# Mutating a nanobody against a MerR family regulator

The target was a MerR family transcriptional regulator from Actinomycetota.

Target sequence: MSTDPLHPLDDPDHPVLTMSQAAELLGVQAAFLRSLDSGGVLSPHRSPGGHRRYSRAQLRIAARVRVLLDDGHPLSSAQVIVQLQDDLADAVADADAARQELRDHDSRSA

Starting nanobody, numbered sequentially along the chain: QVQLVETGGGLVQPGGSLRLSCTASGFLVEFFDMTWYRQAPGKQRELVAVIDAEGDRTNYTDSVRGRFTISRDNTKNMVYLQMNSLKPEDTAVYYCNVRYSLSWGQGTQVTVSS

This is the structural model for those sequences.
């Protein structure tokens, strides 16, 4: 979807999915999603009726955790690994940007 | 019943091209970082390409950079590997997987030979 992220349905942080919709998209059971909420991994939005609503960004977190659990990591370890993966990605992106800035500077002779 | 099925392998001459396909069922690929790995006989499986779930950013091992392209079609729930300028060293079984998963399918054989 090369869509405008400002559109509400395309906003990855917008909590539009029910628990059953989220479970279907991820190929998991609803009980798995409840366990992530109970374990503090996700904090899904609650509708006025008290029903959980999930964003696409939260589904990606759940998907990553599910893979680690299926590989035998306990939930507490999976949560740390997901955070470390994100920290590493941020660090790599920062390093890549700095290296590009240096190459651009050298090419301009500035 | 989460399943990934690789297809599109075959015999090709050096310098040729192939497009590998990976069909996913039981989940949507758009929510996962997706990878291609390859394994030649007697060697360890090695990462070839990655496509990130967020932003569709890609990365490649150095030996294939500029020759191979990973992509995905979220509407068809498929991941692809376009392989151009194939070399005998590219001969391997190619596997599609969710990034960091240790569960592997059967793969698809690519053979580059005259």
């Amino acid at each position: 979807m090369s869509t405008d992220p400002l559109h509400p349905l395309d906003d990855p942080d917008h909590p539009v999915l029910t628990m059953s919709q989220a479970a279907e998209l991820l190929g998991v059971q609803a009980a798995f999603l409840r366990s992530l909420d109970s374990g503090g991994v996700l904090s899904p939005h609650r509708s006025p009726g008290g029903h959980r609503r999930y964003s696409r960004a939260q589904l990606r977190i759940a998907a990553r955790v599910r893979v680690l659990l299926d590989d035998g990591h306990p939930l507490s370890s999976a949560q740390v690994i997901v955070q470390l993966q994100d920290d590493l990605a941020d660090a790599v992106a920062d390093a890549d940007a700095a290296r590009q800035e240096l190459r651009d500077h050298d090419s301009r002779s500035a | 019943q989460v399943q990934l099925v690789e297809t599109g392998g075959g015999l090709v001459q050096p310098g040729g091209s192939l497009r590998l396909s990976c069909t996913a069922s039981g989940f949507l690929v758009e929510f996962f970082d997706m990878t291609w790995y390859r394994q030649a006989p007697g060697k360890q499986r090695e990462l070839v390409a990655v496509i990130d779930a967020e932003g569709d950013r890609t990365n490649y091992t150095d030996s294939v950079r500029g020759r191979f392209t990973i992509s995905r079609d979220n509407t068809k729930n498929m991941v692809y590997l376009q392989m151009n300028s194939l070399k005998p060293e590219d001969t391997a079984v190619y596997y599609c997987n969710v990034r960091y998963s240790l569960s592997w399918g059967q793969g698809t054989q690519v053979t580059v030979s005259s």

All structures and binding outcomes below are computer predictions, not measurements.

## 1. F31T

The F31T mutant was predicted to bind worse than the starting design. In CDR1, F31 had rested against the target's L25, L26, R56, L59 and R60, and with threonine the nanobody could not be placed reliably. A small, polar side chain probably could not cover those leucines and arginine stems as the ring had. The starting design remained the running best.

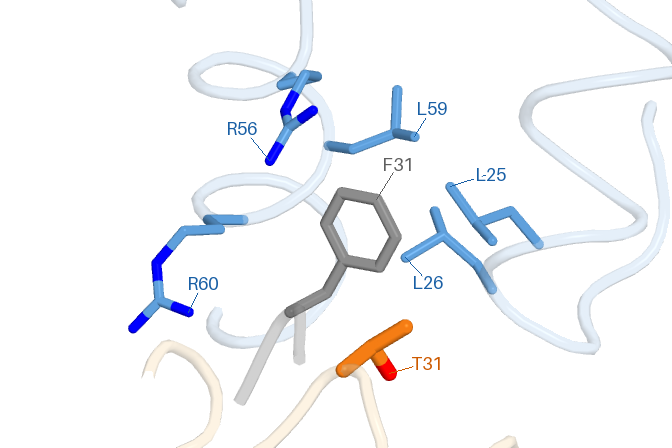
F31T, with the old side chain in gray, the new one in orange and target residues L25, L26, R56, L59 and R60 in blue. Throughout, dashed lines are the polar contacts of just the one model drawn; the discussion ignores those that don't recur across predictions.

## 2. G26R

G26R made no appreciable difference to predicted binding. The CDR1 glycine had only grazed the target's L26 and G27, and arginine merely brushed target G27. The long, charged side chain found no partner at this edge of the interface and was not kept.

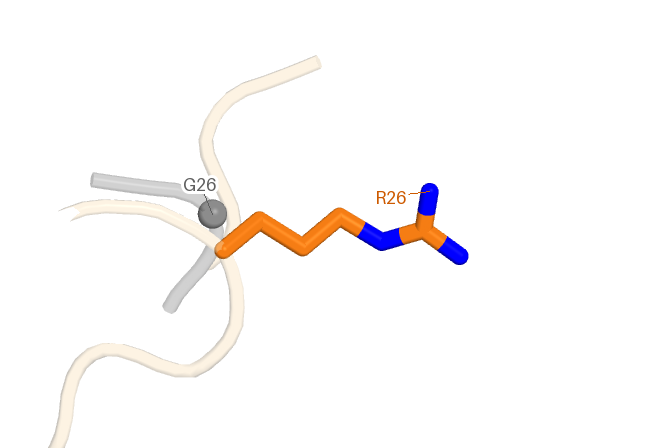
G26R, with no target residue near enough to be drawn.

## 3. L102N

L102N came out ahead in the prediction. In CDR3, L102 had leaned against the target's D71 and hydrogen-bonded to it through the backbone. Asparagine also formed a hydrogen bond to D71, while the nanobody's F27 gained contact with target L26. A polar amide is plausibly a better neighbor for a carboxylate than leucine is. This mutant became the running best.

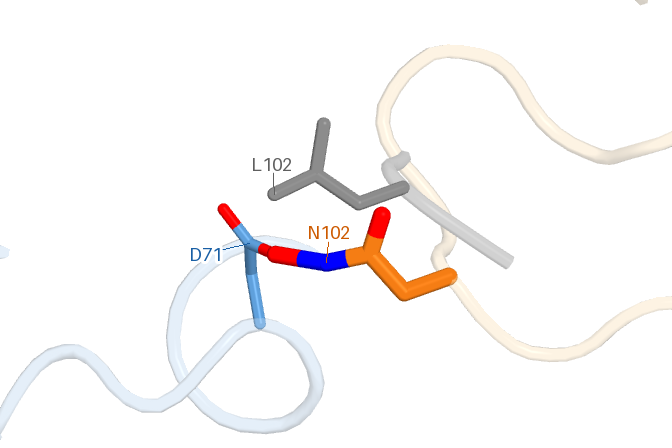
L102N beside target D71.

## 4. F27V and R99Y

Together, F27V and R99Y were expected to reduce affinity sharply. F27 in CDR1 had lain against the target's L26, and R99 in CDR3 had been in faint contact with target V67. The double mutant had no dependable binding pose. Lost packing or altered loop shapes could have been responsible, but neither mutation could be blamed individually. Both were discarded.

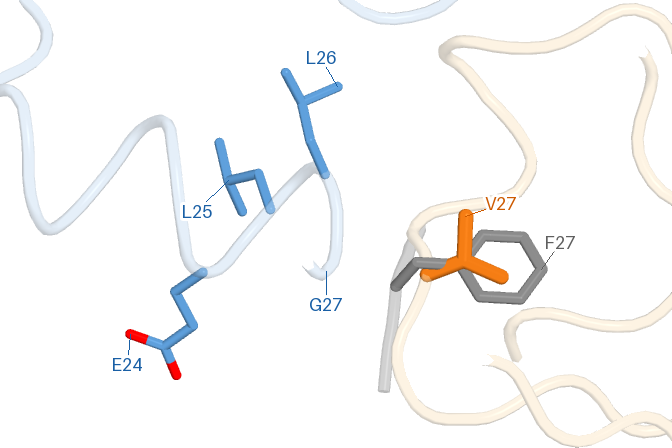
F27V laid onto the earlier design's pose, near target E24, L25, L26 and G27.

## 5. F31Y

F31Y fell far behind the running best in the prediction. F31 had been nestled among the target's L25, L26, R56 and L59, and tyrosine left the pose uncertain even though it added only a hydroxyl. Burying that group takes room and a hydrogen-bond partner. Taken with F31T, this suggested a snug site suited to a large, wholly nonpolar side chain, and phenylalanine stayed.

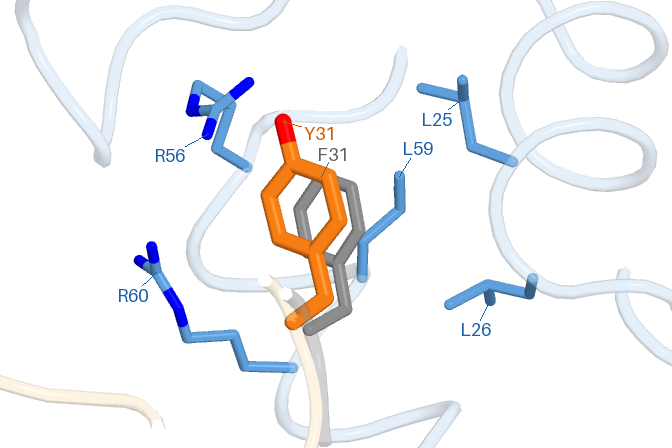
F31Y laid onto the earlier design's pose, among target L25, L26, R56, L59 and R60.

## 6. L28I and F32L

The mutant carrying L28I and F32L, both in CDR1, was predicted to bind better, and its pose shifted. L28 had touched the target's L25 and shared a backbone hydrogen bond with it, whereas I28 sat against target L26. F32 had contacted target L26, A63 and V67, while L32 lay along the helix at A63, R64 and V67.

In the new pose, the nanobody's V2 reached target D70, its G26 backbone hydrogen-bonded to target R66, and its V98 met target V67. The contact from F27 to target L26 and the bond from N102 to target D71 were lost. A smaller residue at 32 may have let the loop settle differently, though this mutant alone could not separate the mutations. Both entered the running best.

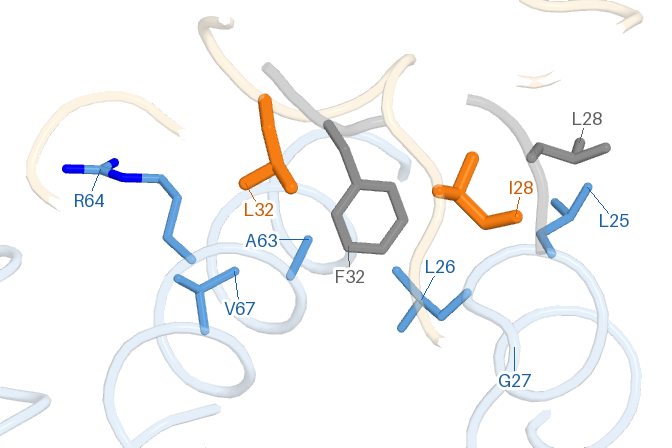
L28I and F32L with target L25, L26, G27, A63, R64 and V67.

## 7. I28L

Reversing one of those mutations with I28L left predicted binding about the same. The side chain moved from the target's L26 to L25, and the nanobody's V2 lost contact with target D70. Either aliphatic residue seemed to suit this leucine patch, which pointed to F32L as the main source of the preceding gain. The running best retained I28.

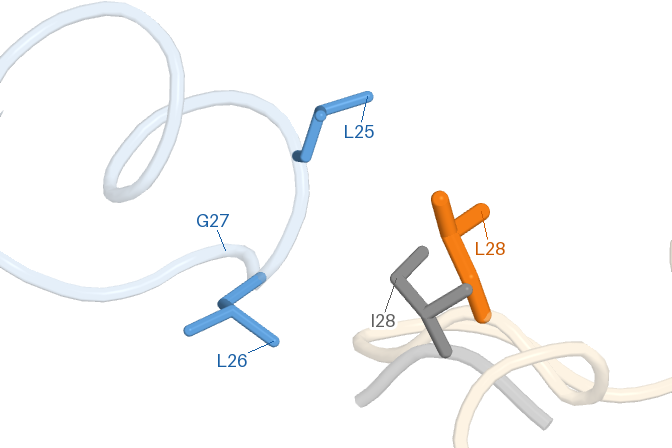
I28L near target L25, L26 and G27.

## 8. S101T and S103M

A large drop in affinity was expected from S101T combined with S103M. Both CDR3 serines had hydrogen-bonded to the target's D71, but their replacements lay against target V67 instead. The salt bridge between the nanobody's E30 and target R56 also disappeared. The added nonpolar contact apparently could not repay the lost polar bonds, although each mutation's share was unknown. The serines were retained.

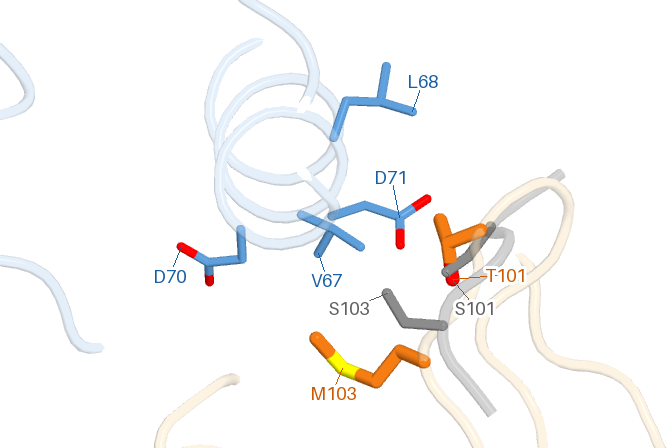
S101T and S103M with target V67, L68, D70 and D71.

## 9. E54F and Y100E

E54F with Y100E came out level with the running best in the prediction. In CDR2, E54 had only skimmed the target's R60, whereas phenylalanine spread across P12, R56, A57 and R60. In CDR3, Y100 had rested on target Q85. Glutamate kept that contact, reached target L68 and formed a salt bridge with target R64.

The richer contacts did not explain the flat result. One mutation may have offset the other, or both may have been neutral. Neither was carried forward.

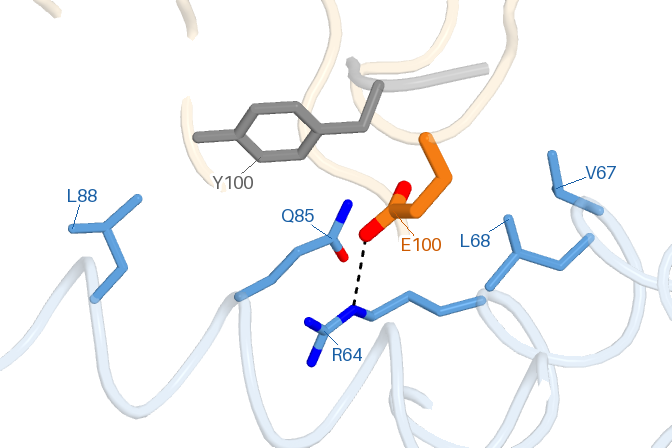
Y100E with target R64, V67, L68, Q85 and L88.

## 10. F27H

F27H was expected to enhance affinity. This CDR1 position was only marginally at the interface, with phenylalanine brushing the target's L26 and histidine brushing L25. Elsewhere, the nanobody's I28 gained contact with target A63 and R66, Q1 replaced V2 against target D70, and the G26 backbone lost its bond to target R66.

The benefit was therefore probably indirect, with a smaller, more polar ring perhaps helping neighboring I28 seat against the helix. This mutant became the running best.

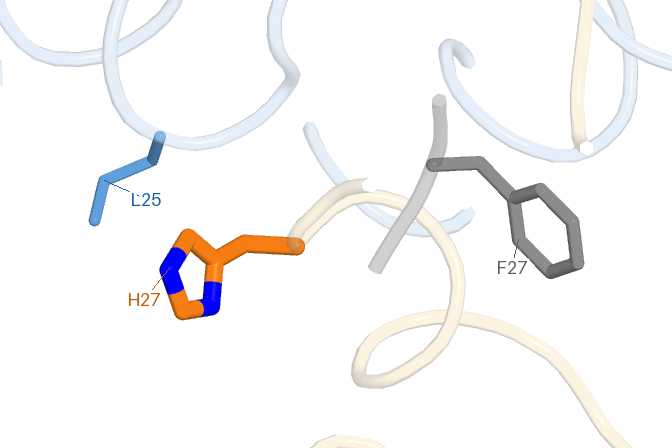
F27H near target L25, with the old binder laid onto the new pose.

## 11. Y100K

With Y100K, the nanobody was predicted to bind far worse. Tyrosine had lain against the target's Q85, but lysine made only glancing contact with Q85 and D71. The nanobody also lost the Q1 contact with target D70 and the S103 hydrogen bond to target D71.

Glutamate had been tolerated here alongside E54F, so losing the ring was probably not the whole explanation. A positive charge may have been unwelcome near target R64, which the glutamate had paired with. Y100 stayed.

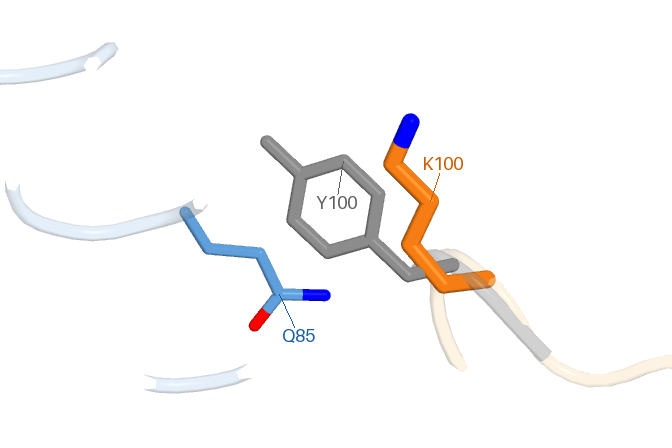
Y100K beside target Q85.

## 12. A53V

Predicted binding was essentially unchanged by A53V. The CDR2 alanine had scarcely reached the target's R60, and the larger valine made fuller contact with it. Extra contact with a flexible, charged side chain may have been worth little, and the mutation was not adopted.

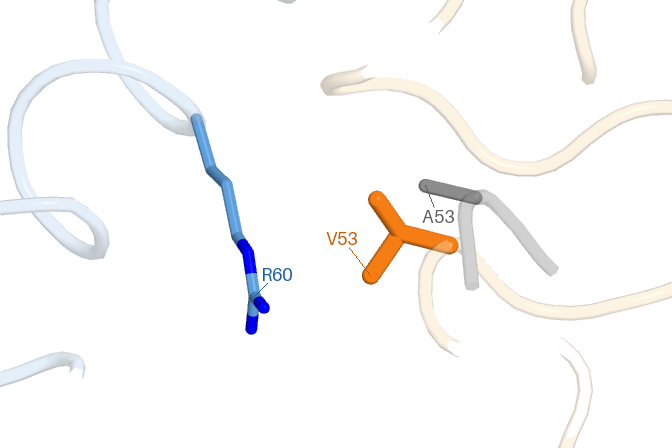
A53V beside target R60.

## 13. D52E

The D52E mutant came out neither ahead nor behind in the prediction. Neither aspartate nor glutamate at this CDR2 position held a lasting contact with the target. Lengthening the side chain preserved its charge without bringing it to a partner, so D52 remained.

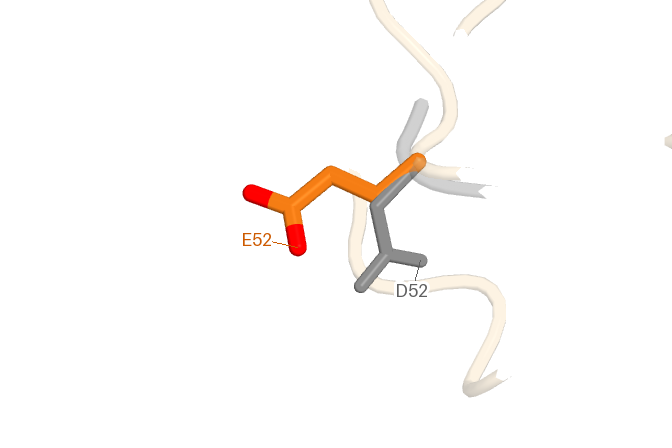
D52E, with no target residue close enough to be shown.

## 14. G26N and A53V

Pairing G26N with A53V was expected to leave affinity about where it was. G26 in CDR1 had no consistent target contact by this stage, and asparagine only grazed the target's L26. V53 again pressed against target R60, while the nanobody's F31 lost contact with target R56. These peripheral changes seemed to add little, and the running best stood.

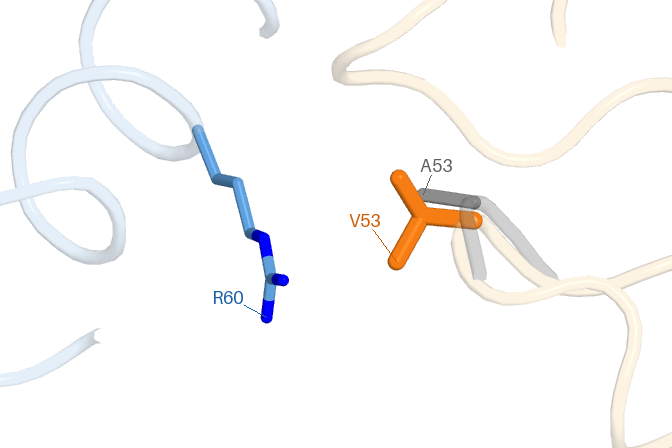
A53V next to target R60 in the double mutant.

## 15. G26N

On its own, G26N was also neutral in the prediction. Asparagine again brushed the target's L26, where glycine had made no stable contact. Together with A53V alone, this argued against a gain and a loss having canceled in the double mutant. Glycine was kept.

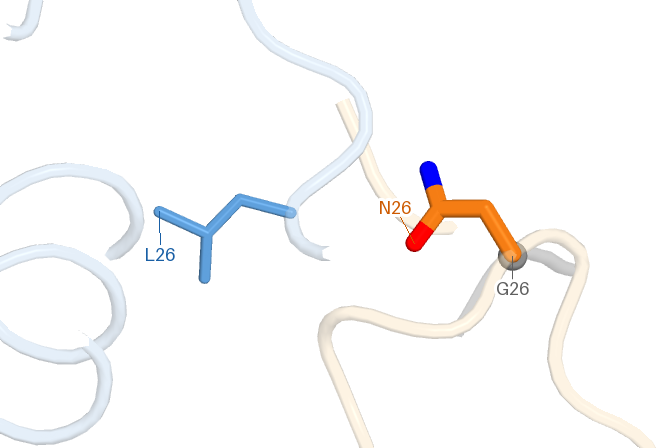
G26N near target L26.

## 16. N102R

The N102R mutant was predicted to bind about as well as the running best. N102 was by now hydrogen-bonded to the target's D71 through its own backbone. Arginine preserved that bond and added one to the backbone of D71, but formed no salt bridge. The position appeared to accept either polar side chain, with nothing gained from the charge, and N102 stayed.

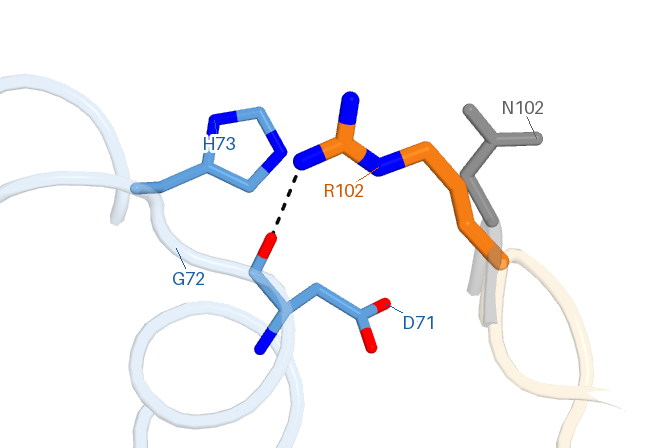
N102R with target D71, G72 and H73.

## 17. V98I

V98I had no clear effect on expected affinity. Valine and isoleucine at this CDR3 position both sat against the target's V67. The extra carbon reached no new partner, suggesting that valine already covered the available nonpolar surface. The mutation was not kept.

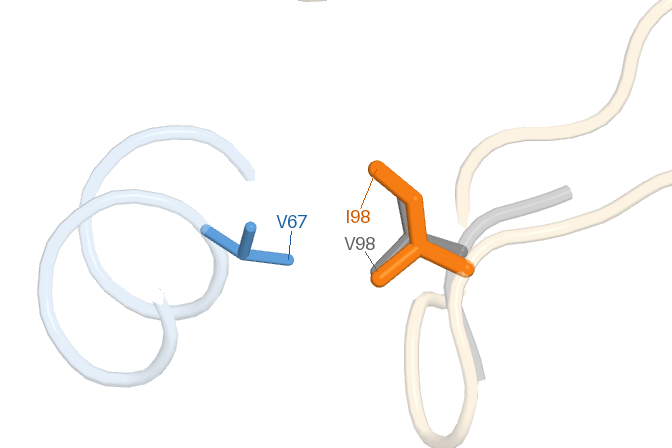
V98I against target V67.

## The resulting design

The best design overall was the mutant from step 10, carrying F27H, L28I, F32L and L102N. It was predicted to bind far better than the starting nanobody, with moderate confidence in its modelled interface.

Final sequence: QVQLVETGGGLVQPGGSLRLSCTASGHIVEFLDMTWYRQAPGKQRELVAVIDAEGDRTNYTDSVRGRFTISRDNTKNMVYLQMNSLKPEDTAVYYCNVRYSNSWGQGTQVTVSS

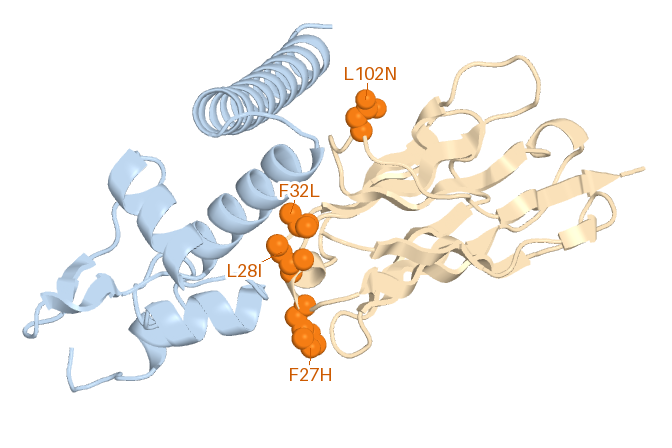
The whole final complex, with the target in pale blue, the nanobody in pale orange and side chains that differ from the start as orange spheres.

## What this target wants from a binder

The predictions favored a nonpolar core supplied largely by CDR1. Phenylalanine at 31 covered the target's L25, L26, R56, L59 and R60. Leucine at 32 lay along target A63, R64 and V67, with valine or isoleucine at 98 also meeting V67. Position 28 accepted isoleucine or leucine, and histidine was preferred to phenylalanine at 27, probably for an indirect reason.

Around that core, the favored design matched the target's charges. The nanobody's E30 and E54 formed salt bridges with target R56 and R60, respectively. In CDR3, S101, S103 and the backbone of a polar residue at 102 hydrogen-bonded to target D71, while Y100 rested on target Q85.

The predictions argued against threonine or tyrosine at 31, lysine at 100, and the pairs S101T with S103M and F27V with R99Y. The larger side chains tried at nanobody positions 26, 52 and 53 were tolerated but brought no predicted gain, even when they added contact.